The target is the bacterial fermentation/respiration switch protein, possibly a single domain of it.

Target sequence: MLQHLANVPWVDHTRVAAFGFRFGANIAVRLGYLESQRLKAVACLGPVVHGLLVDPLHQGRVPEMYLDVLASRLGMHDASDDALRVELNRYSLKVQGLLGRRCPTPMLSGFWKDDPFSPEEESRLITSSSSDGKLLEIPFNPVYRNFDHALRQIARWISHRFS

Starting binder sequence: SSSSFFILNEPSDPSKPARLALIRDEEDGIRLRVALFPTPLFSVLLFTPDDGSPPPGEEEEVSFEELFD

The two are predicted to dock like this:
């Protein structure tokens, strides 16, 4: 990913920050560990990096129909539920041995109350692993009415990291 | 006092995987360039500082939600 950025005109590949929403945050945080010498910061909103991936249906956090969506996105349309659950477990950044270890990349993670996919503990796992973590509580579900406000706070934080 | 968010299209080169966008917030002085890299699972945004140089293509103002569609 980052080596492809060197081929994109108009982009300063020497000062880069990554942002991900939901499963995109899994990729962004992973980049924070693997490319810490190139990334200035990582930001997340409603991240899916561990908890949902190791216990997707426990206590009704994720309706079973979302397993079918994830199977489609992974190209596992014919996989058994057990095969899908094994694959989801492998996407956990904690299972991969990354989250829980100190990451030198500054990391921000935003969450909101009653998010069934990404409770506060998911964001705290990210920020406590970063050498310079920032936890951001969003007052409302950003998908429905406050997405621009959440992104402005994230963009402001990222801008400070380039200074 | 509002942020503007633009998609930068390169219609003559369909082989390029990244879409480019610009975030401006004049009130806070925020100027960030954004590269959207789709992946097999989900998209990731890469931000870089904006030095004011002109973009390589046409600008089209979009909401941030539209980048994830």
């Amino acid at each position: 990913m980052l080596q492809h950025l060197a081929n994109v005109p108009w982009v300063d590949h020497t000062r880069v920050a990554a942002f991900g929403f939901r499963f995109g945050a899994n990729i962004a945080v992973r980049l924070g560990y693997l490319e810490s010498q190139r990334l200035k910061a990582v930001a997340c909103l409603g991240p899916v990096v561990h908890g949902l991936l190791v216990d997707p249906l426990h206590q009704g956090r994720v309706p079973e129909m979302y397993l079918d969506v994830l199977a489609s996105r992974l190209g596992m349309h014919d996989a058994s539920d057990d095969a899908l659950r094994v694959e989801l477990n492998r996407y956990s950044l904690k299972v991969q041995g990354l989250l829980g270890r100190r990451c030198p990349t500054p990391m921000l993670s935003g969450f909101w109350k009653d998010d069934p996919f990404s409770p506060e503990e998911e964001s705290r796992l990210i920020t406590s692993s970063s050498s310079d973590g920032k936890l951001l509580e969003i007052p409302f579900n950003p998908v429905y009415r406050n997405f621009d406000h959440a992104l402005r706070q994230i963009a402001r934080w990222i801008s400070h990291r380039f200074s | 006092s509002s942020s503007s968010f633009f998609i930068l299209n390169e219609p003559s080169d369909p082989s390029k995987p990244a879409r480019l966008a610009l975030i401006r917030d004049e009130e806070d002085g925020i100027r960030l360039r954004v590269a959207l890299f789709p992946t097999p699972l989900f998209s990731v945004l890469l931000f870089t500082p904006d030095d004011g140089s002109p973009p390589p293509g046409e600008e089209e103002e979009v909401s941030f939600e539209e980048l994830f569609d």

All structures and effects described here come from comparing predicted interfaces and are computed, not measured.

## Mutant 1: A18R, F47R

Binder A18 grazes target V8, while binder F47 pairs its backbone with target A17 and packs against F19, I158 and F162. Benchmarked against the starting design, the first reference, this mutant ranks lower for predicted binding. The model cannot place it reliably. A charge in the nonpolar site of F47 is a plausible cause, although A18R may contribute.

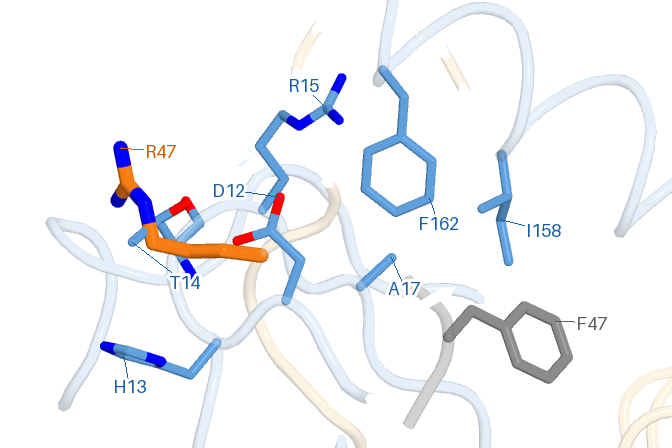
F47R, overlaid on the earlier pose near target A17, I158 and F162, with the old side chain gray, the new one orange and target residues blue. Only one of the repeated predictions is pictured each time, with dashes for its possible hydrogen bonds; a bond that most other predictions lack is treated as absent in the text.

## Mutant 2: P54I, E65H

Binder P54 brushes target W10, and E65 rests on target F147. For this pair, predicted binding is about steady, and the reference is retained. Neither new residue holds a contact. Binder T48 gains hydrogen bonds to the target backbone while L8 and L22 leave target W10, changes that may offset each other.

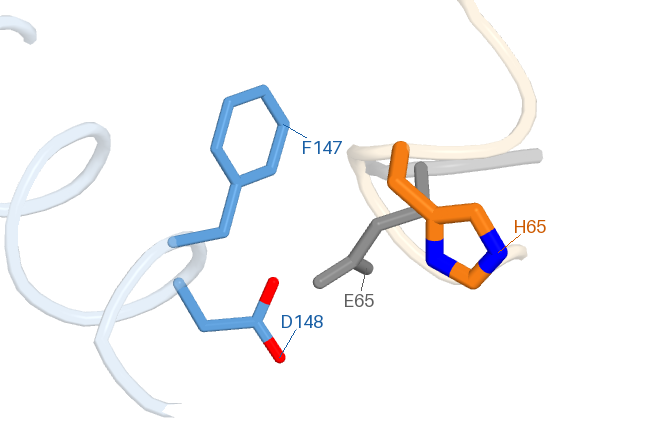
E65H beside target F147 and D148.

## Mutant 3: A18Y

Binder A18, in a loop, makes only marginal contact with target V8. Compared with the reference, A18Y is predicted to bind tighter, and it becomes the new reference. The tyrosine packs on V8, probably because its ring spans a gap that a methyl group cannot. Binder L41 also gains target F23, and F42 gains target F21 and R22.

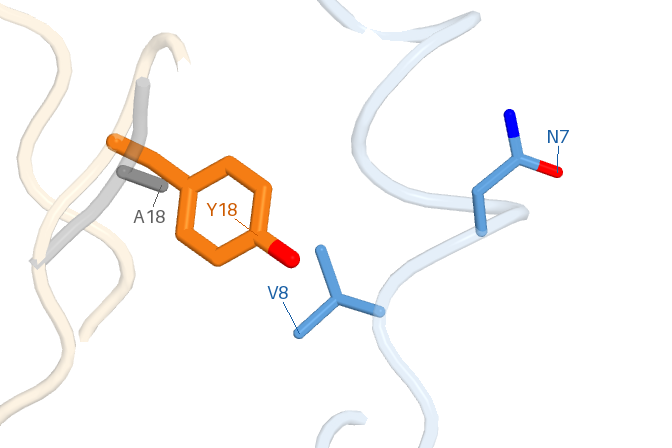
A18Y beside target N7 and V8.

## Mutant 4: L20V, P40I, L46Q

Binder L20 packs on target V8 and W10, P40 lies at target R73, and L46 contacts target M1, L2, L5, V16 and A18. Set against the reference, this mutant is a far weaker predicted binder, with no dependable pose. Burying a polar amide in the hydrophobic site of L46 is likely costly, but the three mutations are not separated.

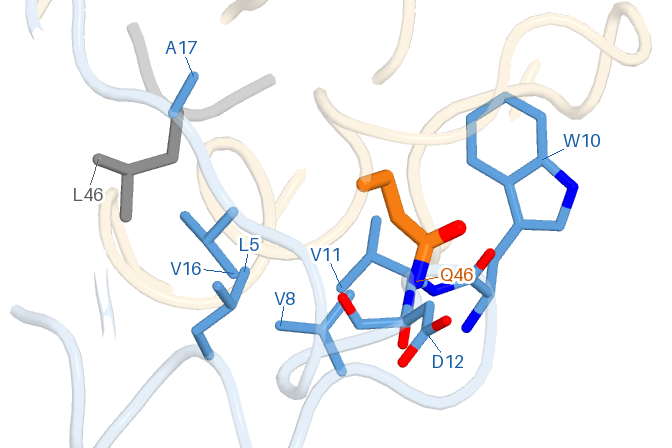
L46Q, overlaid on the earlier pose near target L5, V8 and V16.

## Mutant 5: L41F, F47I

Binder L41 packs on target F23, R73 and L74, while F47 pairs with target A17 and touches F19 and I158. The net prediction is improved binding, and both mutations are carried forward. F41 keeps the same packing partners, and I47 retains A17 and I158 but loses F19. The larger ring may fill its site better, or β-branched isoleucine may suit the paired strand.

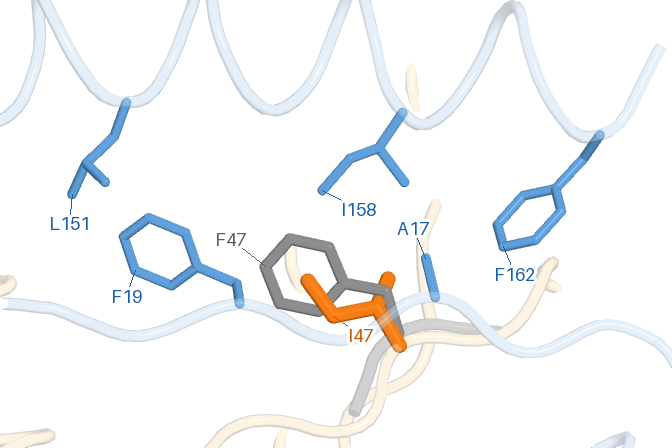
F47I among target A17, F19, I158 and F162.

## Mutant 6: E59D

Binder E59 is a loop residue without a persistent target contact. Benchmarked against the reference, E59D ranks lower for predicted binding. The aspartate makes no contact either. Elsewhere, binder F5 loses target L151 and I30 loses target S159, while other contacts form. The local contacts do not explain the decline.

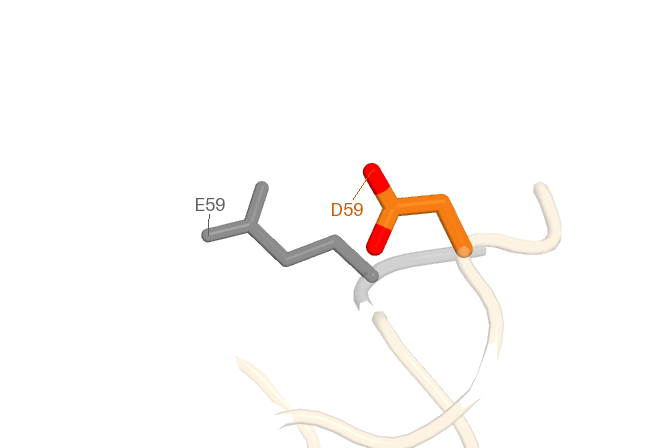
E59D, with no target residue near enough to draw.

## Mutant 7: F37V, P40K

Binder F37 packs on target M1, and the backbone of P40 hydrogen-bonds to target R73. For these mutations, modelled binding is essentially unchanged, so the reference stands. V37 still reaches M1, whereas K40 only skims target R73, L74 and Y91. A smaller nonpolar side chain appears sufficient at position 37.

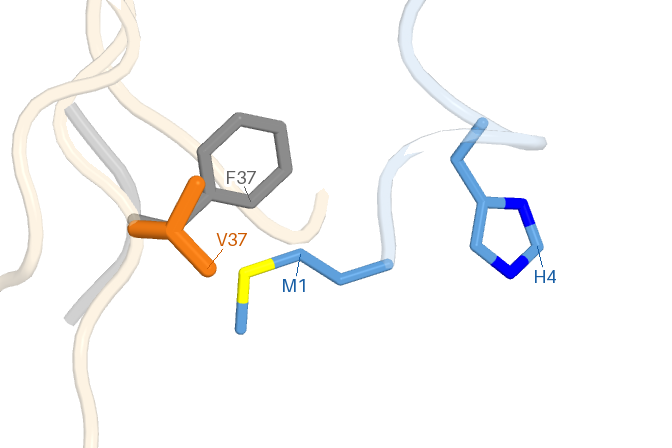
F37V beside target M1 and H4.

## Mutant 8: A21I, I47S, T48E

Binder A21 grazes target W10, I47 contacts target A17 and I158, and T48 packs on target D12 and V16. Relative to the reference, the mutant is expected to bind far more weakly. No reliable complex emerges. Serine removes nonpolar bulk from the paired strand and glutamate brings a like charge toward D12; either could contribute, as could A21I.

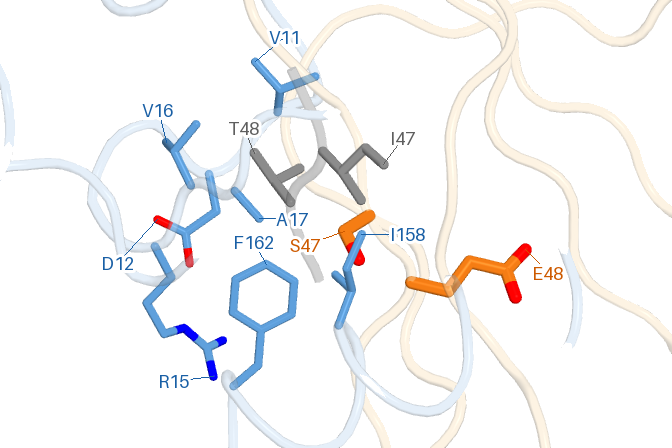
T48E and I47S, overlaid on the earlier pose near target D12, V16, A17 and I158.

## Mutant 9: S12D

Binder S12 sits in a loop with no lasting target contact. Set against the reference, S12D is a roughly equivalent predicted binder and is not adopted. The aspartate also stays clear of the target, which probably explains why its charge is tolerated.

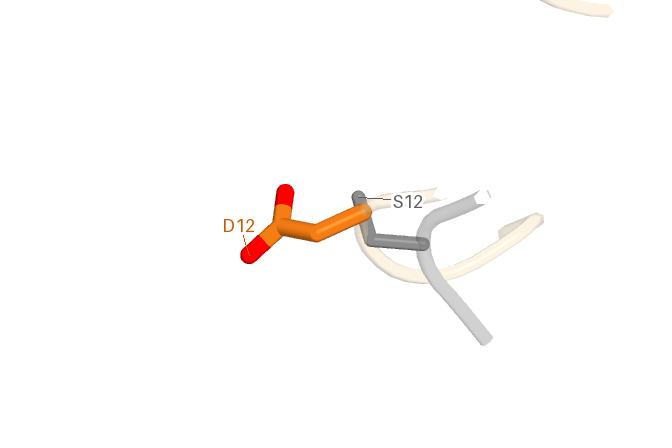
S12D, with no target residue within drawing range.

## Mutant 10: N9V, F42G, L46I

Binder N9 has no stable contact, F42 packs on target F21 and R22, and L46 lies against target M1, L2, L5, V16 and A18. Overall, predicted binding improves, and this mutant becomes the reference. V9 packs on target W10, I46 keeps the leucine's partners, and G42 gives up those of the phenylalanine. Binder F5 and F6 also gain contacts on the target helix bearing L151 and A155. This added packing may outweigh the losses, though no single mutation can be credited.

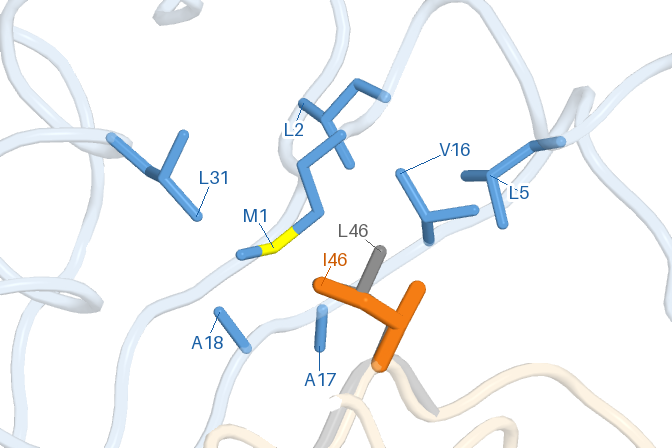
L46I among target M1, L2, L5, V16 and A18.

## Mutant 11: P56E, F64D

Binder P56 packs on target W10, and helical F64 contacts target F21, L45, F147 and L151. Benchmarked against the reference, the mutant ranks lower in predicted affinity. E56 leaves W10, and D64 keeps only F147 and L151. Both mutations put carboxylates against largely nonpolar surfaces, which likely sacrifices packing and favorable hydration.

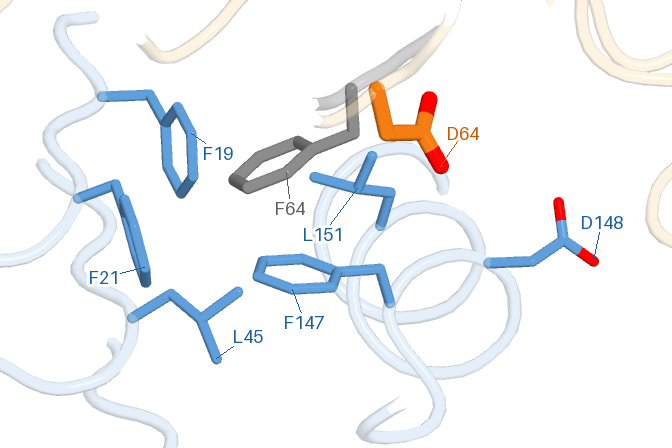
F64D near target F21, L45, F147 and L151.

## Mutant 12: L45E, P49R

Binder L45 both packs on target F19 and hydrogen-bonds to its backbone, while P49 rests on target R15 and F162. For this pair, computed binding is far lower, and the binder's placement becomes uncertain. Glutamate is poorly suited to the face of F19, and the new arginine may repel R15. Their separate effects are unknown.

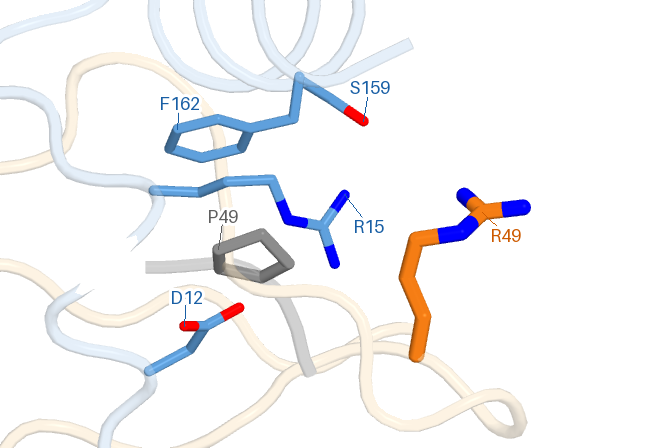
P49R, overlaid on the earlier pose near target R15 and F162.

## Mutant 13: Y18G

Binder Y18 packs on target V8. Compared with the reference, Y18G is predicted to bind more weakly. Glycine makes no stable contact, binder V9 loses target W10, and I46 loses target L2 and V16. Together with A18Y, this suggests that the ring supports neighboring contacts as well as making its own.

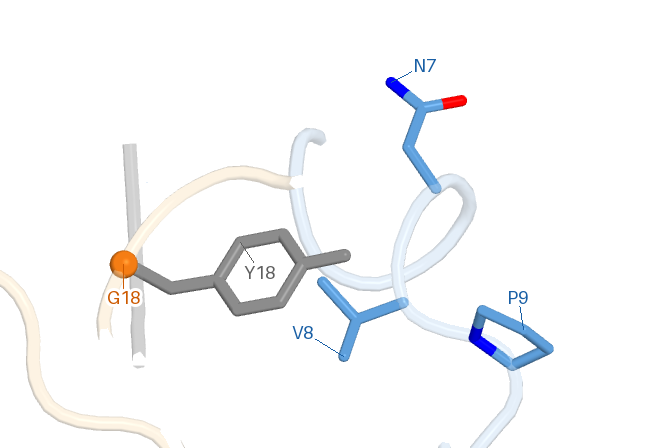
Y18G beside target N7, V8 and P9.

## Mutant 14: L22M, E65M

Binder L22 packs on target W10, and E65 just reaches target Y144. Set against the reference, this mutant is a comparable predicted binder and is not carried forward. M22 only brushes W10, while M65 packs on target F147, so a small loss may balance a small gain.

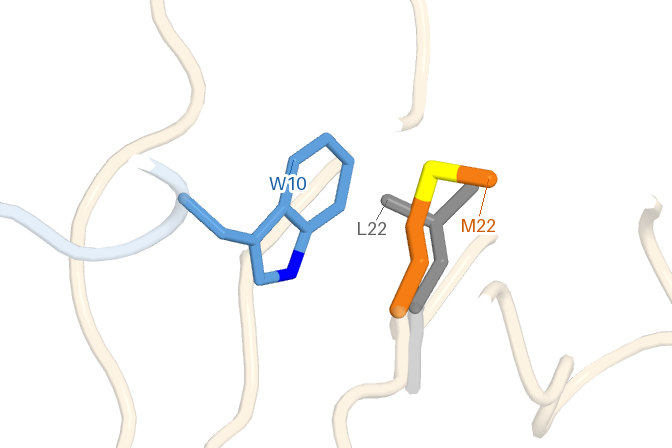
L22M beside target W10.

## Mutant 15: V9L, E27I, F37R

Binder V9 packs on target W10, E27 forms a salt bridge with target R152, and F37 touches target M1 and L5. The combined prediction is much poorer binding. L9 and I27 hold no contacts, and R37 shifts to target H4. Losing a charge pair and two nonpolar contact sites together probably accounts for the drop.

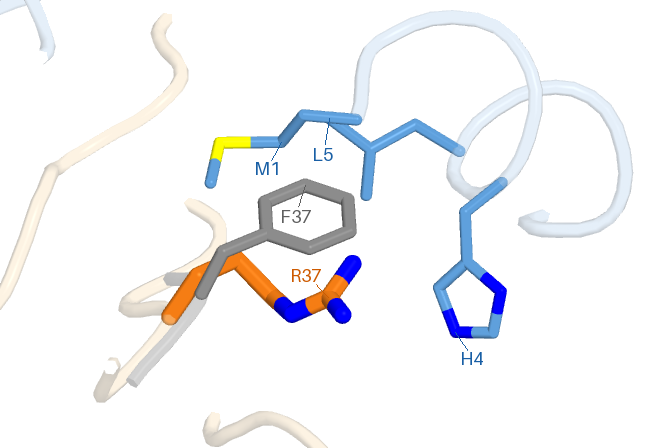
F37R near target M1, H4 and L5.

## Mutant 16: Y18F, I47V, F64L

Binder Y18 contacts target V8, I47 contacts target A17 and I158, and F64 packs on target F21, L45, F147 and L151. Benchmarked against the reference, the mutant ranks lower for predicted binding. F18 adds target H4 and L5, and V47 keeps its partners, but L64 retains only F147. Reduced packing at position 64 is the likeliest explanation, although it is not tested alone.

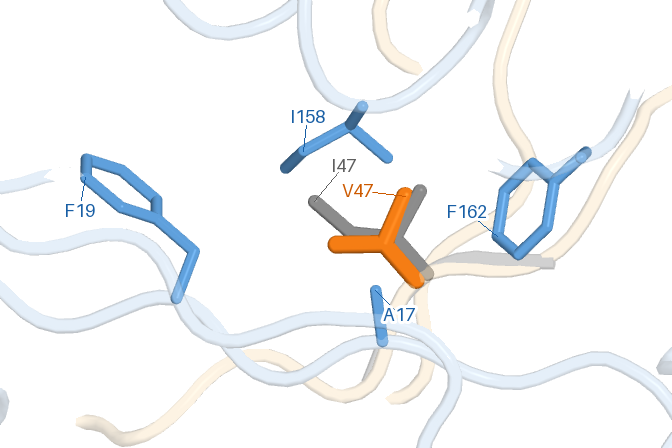
I47V among target A17, F19, I158 and F162.

## Resulting design and target preferences

The best design is mutant 10, which carries N9V, A18Y, L41F, F42G, L46I and F47I. Its interface is modelled with confidence, and its predicted binding is far better than that of the starting design.

Final binder sequence: SSSSFFILVEPSDPSKPYRLALIRDEEDGIRLRVALFPTPFGSVLIITPDDGSPPPGEEEEVSFEELFD

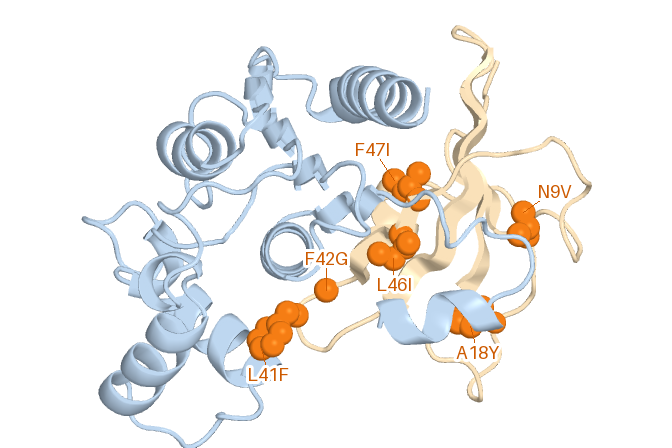
The final complex, with the target pale blue, the binder pale orange and side chains that differ from the start as orange spheres.

The predictions favor a largely hydrophobic interface built around binder residues 44–48, a strand that pairs with target A17 and F19. Nonpolar side chains suit this strand, with leucine at 45, leucine or isoleucine at 46, and isoleucine or phenylalanine at 47. Every mutant with a polar or charged residue at these three positions loses its predicted pose, though each carries other mutations too.

Around the strand, the predictions favor tyrosine at binder position 18 against target V8, and phenylalanine at 64 against target F21, L45, F147 and L151. The best design also places F41 on target F23 and L74, surrounds target W10 with V9, L20, L22 and P56, and pairs acidic D25, E27 and D28 with target R152 and R156. Binder positions 12 and 65 appear permissive, and 37 accepts valine.

The changes to avoid, on these predictions, are charges on nonpolar patches, like charges facing target D12 or R15, small residues at binder positions 18 and 64, and loss of the acid at 27. Even a conservative change away from the interface, such as E59D, can lower predicted binding.